# Side-chain swaps in a minibinder for PTS sugar transporter subunit IIA

The starting design is a helical, 73-residue minibinder set against PTS sugar transporter subunit IIA from Eubacteriales. Every structure and binding effect described here is a computed prediction, not a measurement.

Target sequence: MTKFENADTKEVKNESTENPKVTEACTPDLNLEIACPVKGTIIPVTEVKDEAFASQGMGDGIGIIPQDGNIYAPFDGTIEAVFPTGHAIGLSSNGVSLLIHIGIDTVKLNGEGFHLMVNQDDCVKKGDLLVSFDQKLLEEKGYDPTVICIVTEMDEQAHLNIESHCEKNAMEQVMVVKNSQEE

Starting binder: SRRRREEIIRRARRLLFLLAAMRGMSYEEAERMGNEKVREAREDIEREFRELEREFRRYGLERMFERFRRRLQ

The predicted pose of the binder on its target:
Amino acid sequence: MTKFENADTKEVKNESTENPKVTEACTPDLNLEIACPVKGTIIPVTEVKDEAFASQGMGDGIGIIPQDGNIYAPFDGTIEAVFPTGHAIGLSSNGVSLLIHIGIDTVKLNGEGFHLMVNQDDCVKKGDLLVSFDQKLLEEKGYDPTVICIVTEMDEQAHLNIESHCEKNAMEQVMVVKNSQEE
Amino acid sequence: SRRRREEIIRRARRLLFLLAAMRGMSYEEAERMGNEKVREAREDIEREFRELEREFRRYGLERMFERFRRRLQ
Repeated sequence: MTKFENADTKEVKNESTENPKVTEACTPDLNLEIACPVKGTIIPVTEVKDEAFASQGMGDGIGIIPQDGNIYAPFDGTIEAVFPTGHAIGLSSNGVSLLIHIGIDTVKLNGEGFHLMVNQDDCVKKGDLLVSFDQKLLEEKGYDPTVICIVTEMDEQAHLNIESHCEKNAMEQVMVVKNSQEE
Repeated sequence: SRRRREEIIRRARRLLFLLAAMRGMSYEEAERMGNEKVREAREDIEREFRELEREFRRYGLERMFERFRRRLQ
């Protein structure tokens, strides 16, 4: 009856083969580079002539005094929302949400002068055209064409670094969101 | 489930974006100016708001929804 002993090799070592738990304590570093979506002059959002944006209540970022009317994707990501007038687009990547709002009070134009190229839930690549707008039309109708570009959501441990009071071509880095400890 | 909750929260964040994009134009002003895209967007926003409120209530998330609502006001 003891003929079944196959217990010669028992050794099992146990290696722990568990997949590494990712890293609540060891979160991968976030480094999302945000390119300037339009050619222009960069100012801090606090200098935008609209108190709702300048108060930073919706987030921190920049205003861009535009030199043309072409708005490009600042990173690879997802279009989270578009307003039907085309004056505002929300994008996200890596847990970071960005609002691009073209001009001040331009919702009142009801889409006149805006040509939206994307829809909600589209995947975009950095440099894709998102929307074009007629800057001269805005100015002729008395609208401030400043493009507002603000981070509306990011990890609580992340911080936003901005470049301001400078000139940028579209696609040049203008902001970065990092969760590393740089001050 | 956790994925369903995350989707509901994502829908709420999108709604906050749309409300922010519409700021500076009241319903009365949009109606007076004949701004049909803004009026239609407002109607869609209100419908989504009611649906989200029901979804948050169905999954017991009403307090989180109120925090999202207050971010715009």

The binder's first helix lies across the target's strands, covering target A81, G90 and L99 and the loop residue F83. Its arginines form salt bridges with target E80 and E153. Farther along the binder, loops and the next two helices meet target D50, P84, V107, K108 and N110. Each variant is made from the running best and compared with it.

## 1. F17M and G34N

Binder F17, in the first helix, rests on target A81, V82, A88, I89, G90 and L99, while loop residue G34 grazes target N110. Do F17M and G34N improve predicted binding?

Result: No, it stays about the same, and neither swap is kept. M17 touches target A81, G90 and S97, and N34 still only grazes target N110. The aromatic ring may be dispensable.

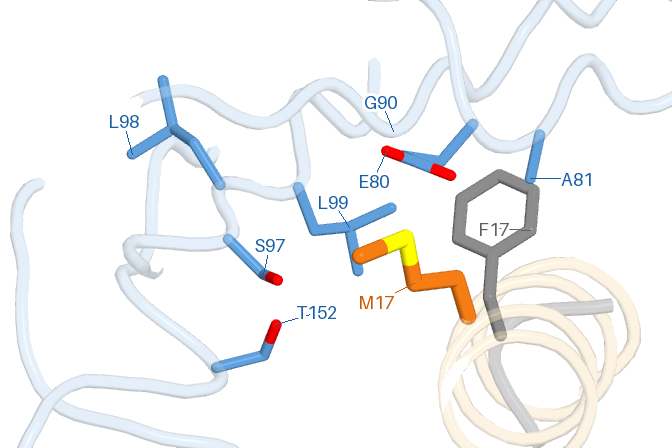
F17M near target A81, G90 and S97, with the old side chain gray, the new one orange and target residues blue. Dashes in these pictures mark polar contacts in a single prediction; only those that persist from model to model count as bonds in the text.

## 2. R10F and F17R

Binder R10, also in the first helix, forms a salt bridge with target E80, and F17 covers the strands. Say we make R10F and F17R: predicted gain, loss or no real change?

Result: A large loss, with no reliable bound arrangement. Removing a charge pair and placing a charge on a nonpolar patch could each be responsible.

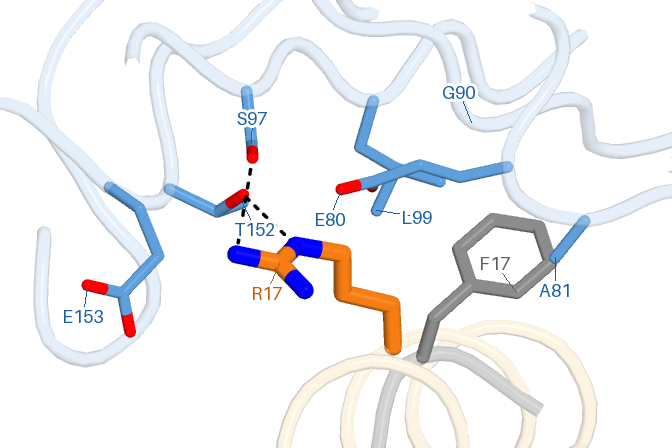
F17R near target A81, G90 and L99.

## 3. F17W and A41W

Binder F17 lies on the strands, and A41, in the third helix, sits against target F83 and P84. After F17W and A41W, is the binder predicted to hold on more or less avidly?

Result: Much less avidly, it seems. W17 reaches new neighbors, including target T152 through a hydrogen bond, and W41 keeps alanine's partners. The contacts do not explain the drop, though either tryptophan may be too bulky.

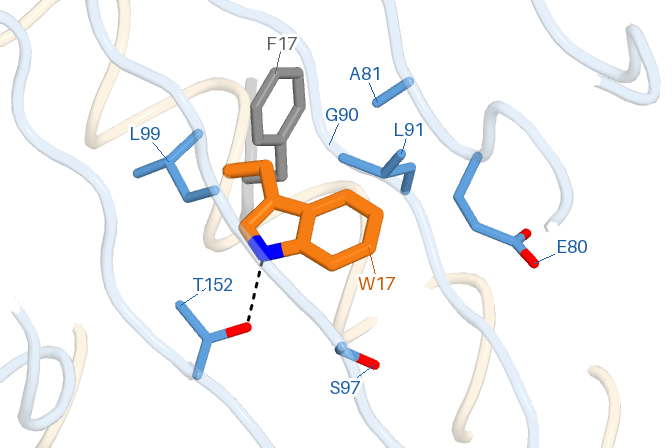
F17W near target E80, L99 and T152.

## 4. E29W and A41R

Binder E29, in the second helix, pairs with target K108, and A41 meets target F83 and P84. What is the expected outcome of E29W with A41R?

Result: Probably greatly diminished binding, and the model cannot place the binder with confidence. The lost salt bridge or a long, charged side chain at position 41 could be the cause.

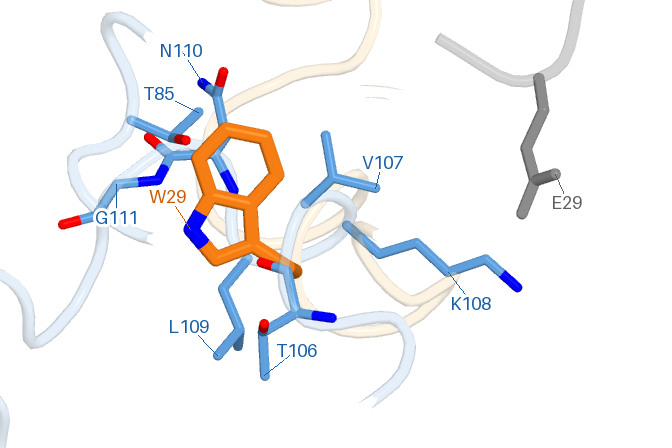
E29W near target V107 and K108, with the variant laid onto the earlier design's pose.

## 5. A21H

Binder A21, in the first helix, nestles against target F83 and makes a backbone hydrogen bond to target H87. Does A21H improve predicted binding?

Result: No, it is far worse, and no convincing complex emerges. Alanine's methyl group likely fits where a histidine ring cannot.

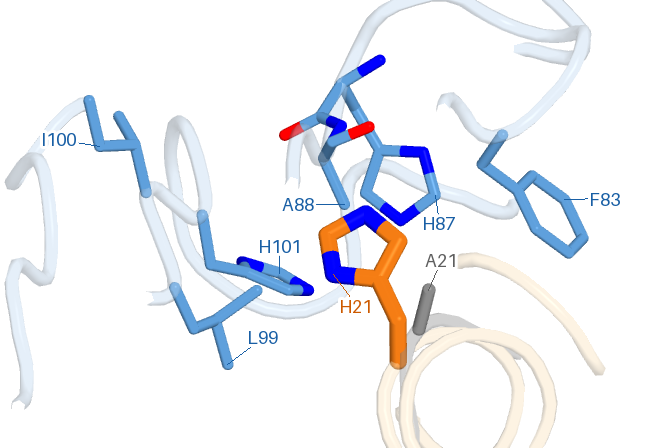
A21H near target F83, H87 and H101, with the variant laid onto the earlier design's pose.

## 6. F17V

Binder F17 spans the target patch around A81, G90 and L99. Suppose we make F17V alone: predicted gain, loss or no real change?

Result: A gain, and this variant becomes the running best. V17 keeps those central partners while giving up target V82, A88 and I89, and binder L16 now meets target T152. A compact nonpolar side chain may let the helix settle more comfortably on the strands.

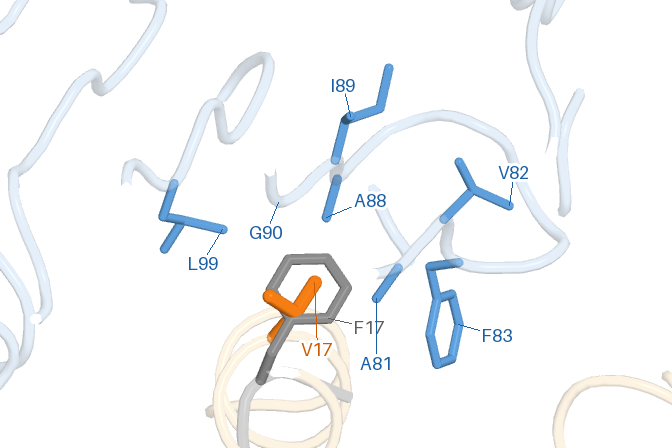
F17V near target A81, G90 and L99.

## 7. R14K

Binder R14, in the first helix, leans on target A81 and Q120. After R14K, is predicted binding more or less avid?

Result: Apparently neither, so arginine stays. K14 keeps both partners and adds target E80, while binder R13 loses its salt bridge to target E153. Lysine probably substitutes well because it too is long and positively charged.

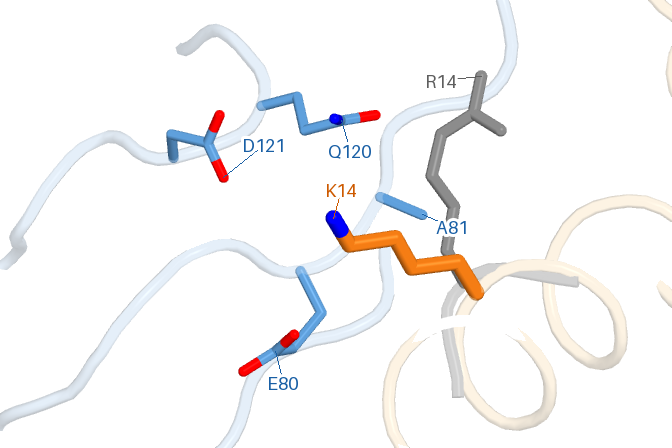
R14K near target E80, A81, Q120 and D121.

## 8. R14Q and A21P

Binder R14 touches target A81 and Q120, and A21 meets target F83 and H87. What is the expected outcome of R14Q with A21P?

Result: Probably far weaker binding, with no dependable pose. Proline lacks the backbone NH that a helix relies on and may distort this one, but losing the charge at position 14 could also matter.

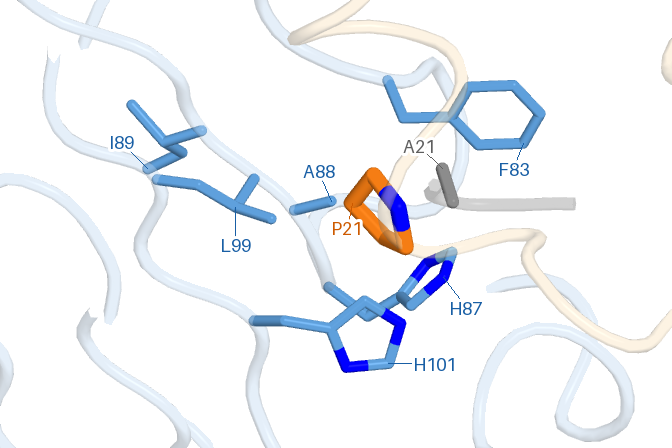
A21P near target F83 and H87, with the variant laid onto the earlier design's pose.

## 9. I9V and R71M

Binder I9, in the first helix, just brushes target E153. R71, in the fourth, hydrogen-bonds to the backbone of target T152. Do I9V and R71M improve predicted binding?

Result: Yes, and both join F17V in the running best. V9 has no consistent partner in this model, while M71 lies against target M58. That nonpolar pairing may help, but the two swaps cannot be credited separately.

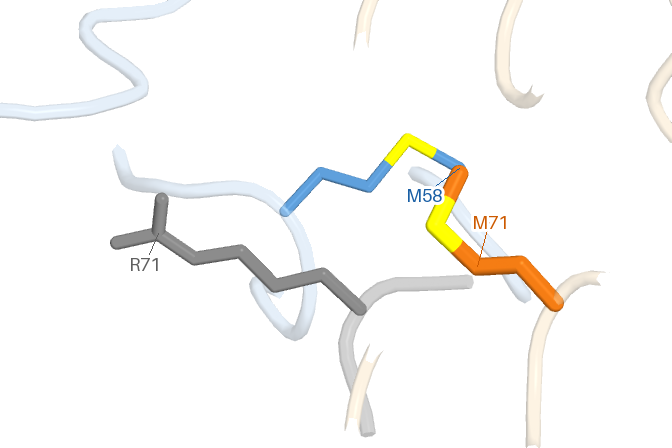
R71M near target M58, with the old binder laid onto the new pose.

## 10. R14L

In the running best, binder R14 touches target E80, A81 and Q120, hydrogen-bonds to the E80 backbone and forms a salt bridge with target D121. Say we make R14L: predicted gain, loss or no real change?

Result: A large loss. L14 still touches target E80 and A81 but makes neither polar link. This acidic edge of the site seems to suit a positive tip much better than a hydrocarbon.

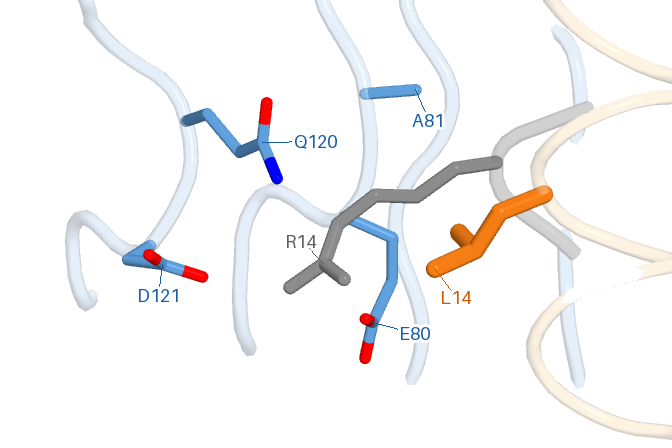
R14L near target E80, A81, Q120 and D121.

## 11. A21W and M33L

Binder A21 sits against target F83 and H87, and M33, in the second helix, rests on target N110. After A21W and M33L, is predicted binding more or less avid?

Result: Far less avid, it seems, and the binder's placement becomes uncertain. Crowding at position 21 would fit the histidine result, although M33L may contribute.

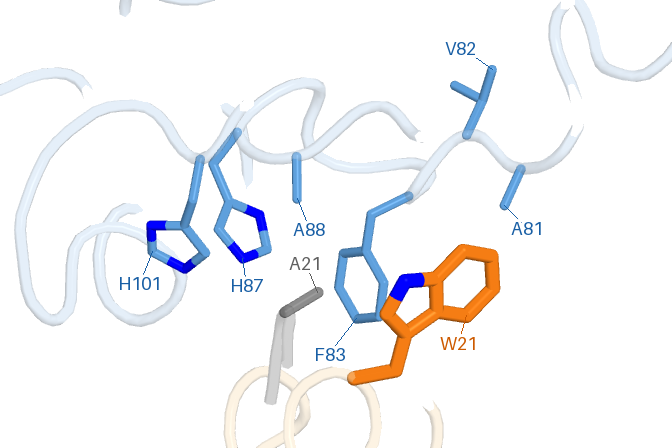
A21W near target F83, H87 and H101.

## 12. L16F and M33H

Binder L16, in the first helix, touches target T152, and M33 touches target N110. What is the expected outcome of L16F with M33H?

Result: Probably diminished binding. F16 adds target M58, but binder A20 loses that same partner and H33 has no lasting contact. Binder R14 trades its polar links to target E80 and D121 for one to target Q120. The ring may merely displace other contacts, though neither swap is isolated.

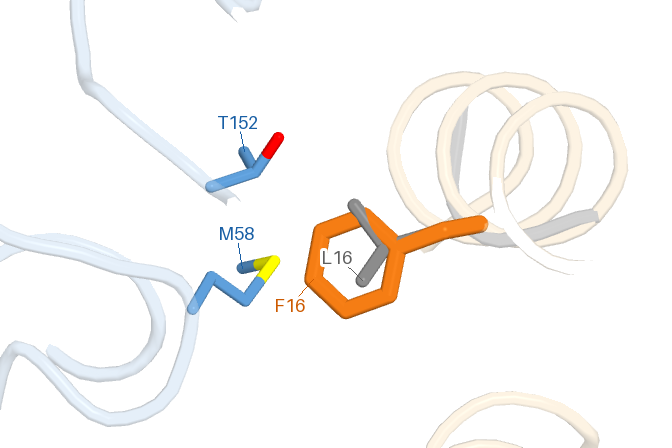
L16F near target M58 and T152.

## 13. M25I and N35L

Both positions lie in binder loops. M25 rests on target V107 and K108, while N35 touches and hydrogen-bonds to target N110. Do M25I and N35L improve predicted binding?

Result: Yes, and both enter the running best. I25 keeps target V107, and L35 lies along target K108 and N110. Binder R23 gains target V107, and binder K37 gains target T85 and a backbone hydrogen bond to target N110, although binder R14 loses its polar links to target E80 and D121. Together, the branched nonpolar side chains may seat the loops more snugly.

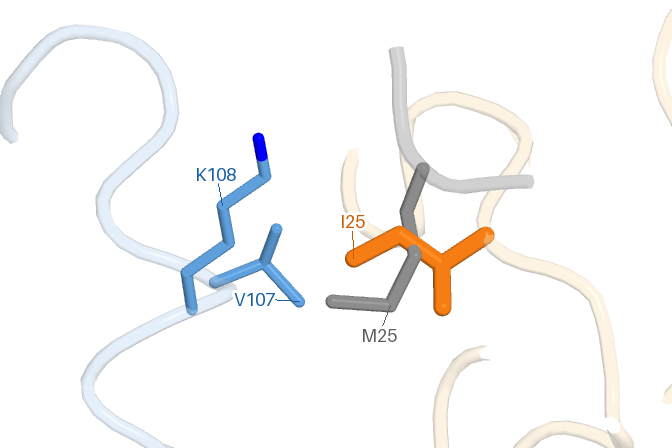
M25I near target V107 and K108.

## 14. V9L and K37M

Binder V9 now touches target F4. K37, in the third helix, lies on target T85 and N110, with a backbone hydrogen bond to the latter. Suppose we make V9L and K37M: predicted gain, loss or no real change?

Result: A loss. L9 slips away from target F4, while M37 keeps lysine's contacts and adds target P84. The lost F4 contact or the missing charge may matter, but the contacts give no clear explanation.

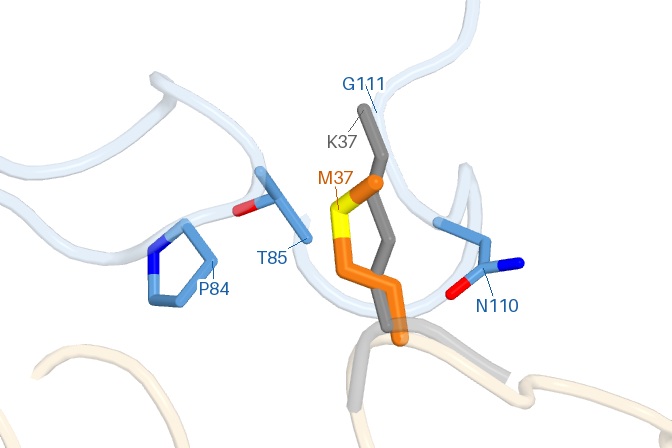
K37M near target P84, T85 and N110.

## 15. R14Q

Binder R14 now leans on target A81 and Q120 and hydrogen-bonds to the latter. After R14Q alone, is predicted binding more or less avid?

Result: Less avid, it seems. Q14 gives up both partners to touch target E80 and hydrogen-bond to its backbone. Alongside the lysine and leucine results, this suggests that polarity does not fully replace length and positive charge.

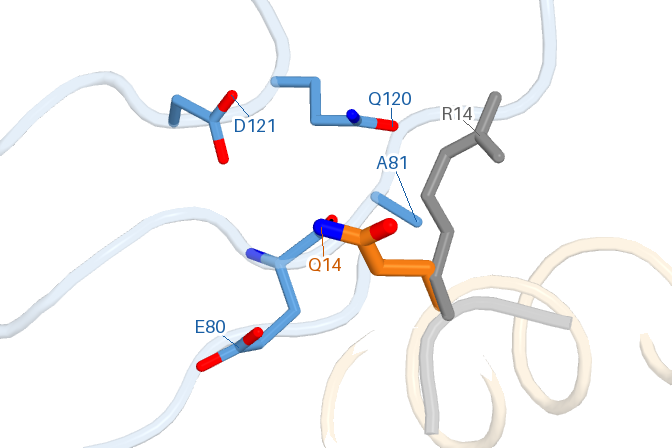
R14Q near target E80, A81 and Q120.

## 16. R14Q and K37I

Binder R14 meets target A81 and Q120, and K37 meets target T85 and N110. What is the expected outcome of R14Q with K37I?

Result: Probably greatly diminished binding. The binder shifts, Q14 meets target E80 and A81, and I37 touches only target P84. Backbone hydrogen bonds from binder positions 37 and 38 to target N110 disappear. R14Q alone costs less, so K37I appears to add to the damage, perhaps because branching near the backbone disturbs those bonds.

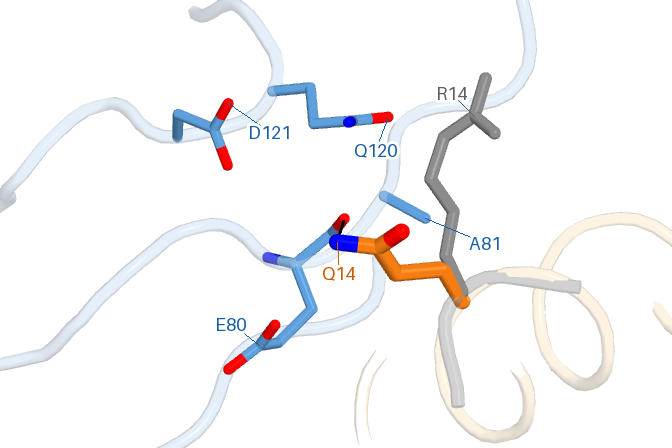
R14Q near target E80, A81, Q120 and D121.

## What the target wants from a binder

The overall best is variant 13, which carries I9V, F17V, M25I, N35L and R71M. Its predicted binding is far better than the starting design's, and its interface is modelled with confidence.

Final binder: SRRRREEIVRRARRLLVLLAAMRGISYEEAERMGLEKVREAREDIEREFRELEREFRRYGLERMFERFRRMLQ

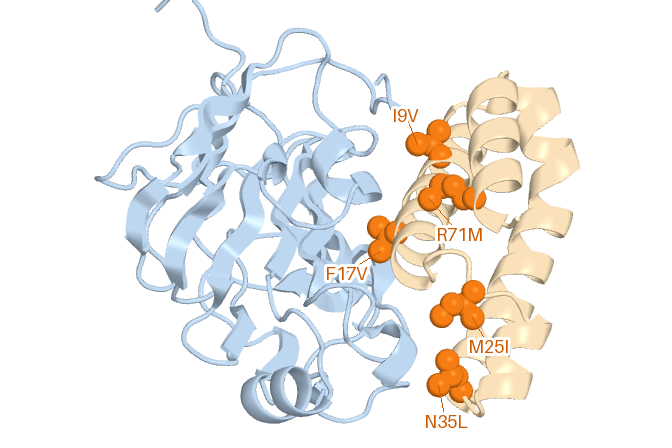
The whole final complex, with the target pale blue, the binder pale orange and side chains that differ from the start as orange spheres.

The predictions favor a compact nonpolar core on the binder's first helix: valine at 17 over target A81 and G90, and alanine at 21 against target F83, flanked by binder L18 and M22. Binder A41 completes the cover of target F83 and P84.

Around that core, they favor long, positive side chains. Binder position 14 takes arginine or lysine near target E80, Q120 and D121. Binder R10, R13 and R23 also pair with acidic target residues, though none is tested alone.

At target V107, K108 and N110, the models favor binder I25 and L35 together, with K37 and V38 keeping their backbone hydrogen bonds. Binder V9 and M71 also help as a pair, although the M71 contact with target M58 does not persist in the final model.

The predictions argue against replacing binder A21 with a ring or removing the charge at 14. More tentatively, since the evidence comes from paired swaps, they disfavor tryptophan or arginine at binder positions 17 and 41, and isoleucine at 37. A side chain that touches more of this target is not necessarily predicted to bind it better.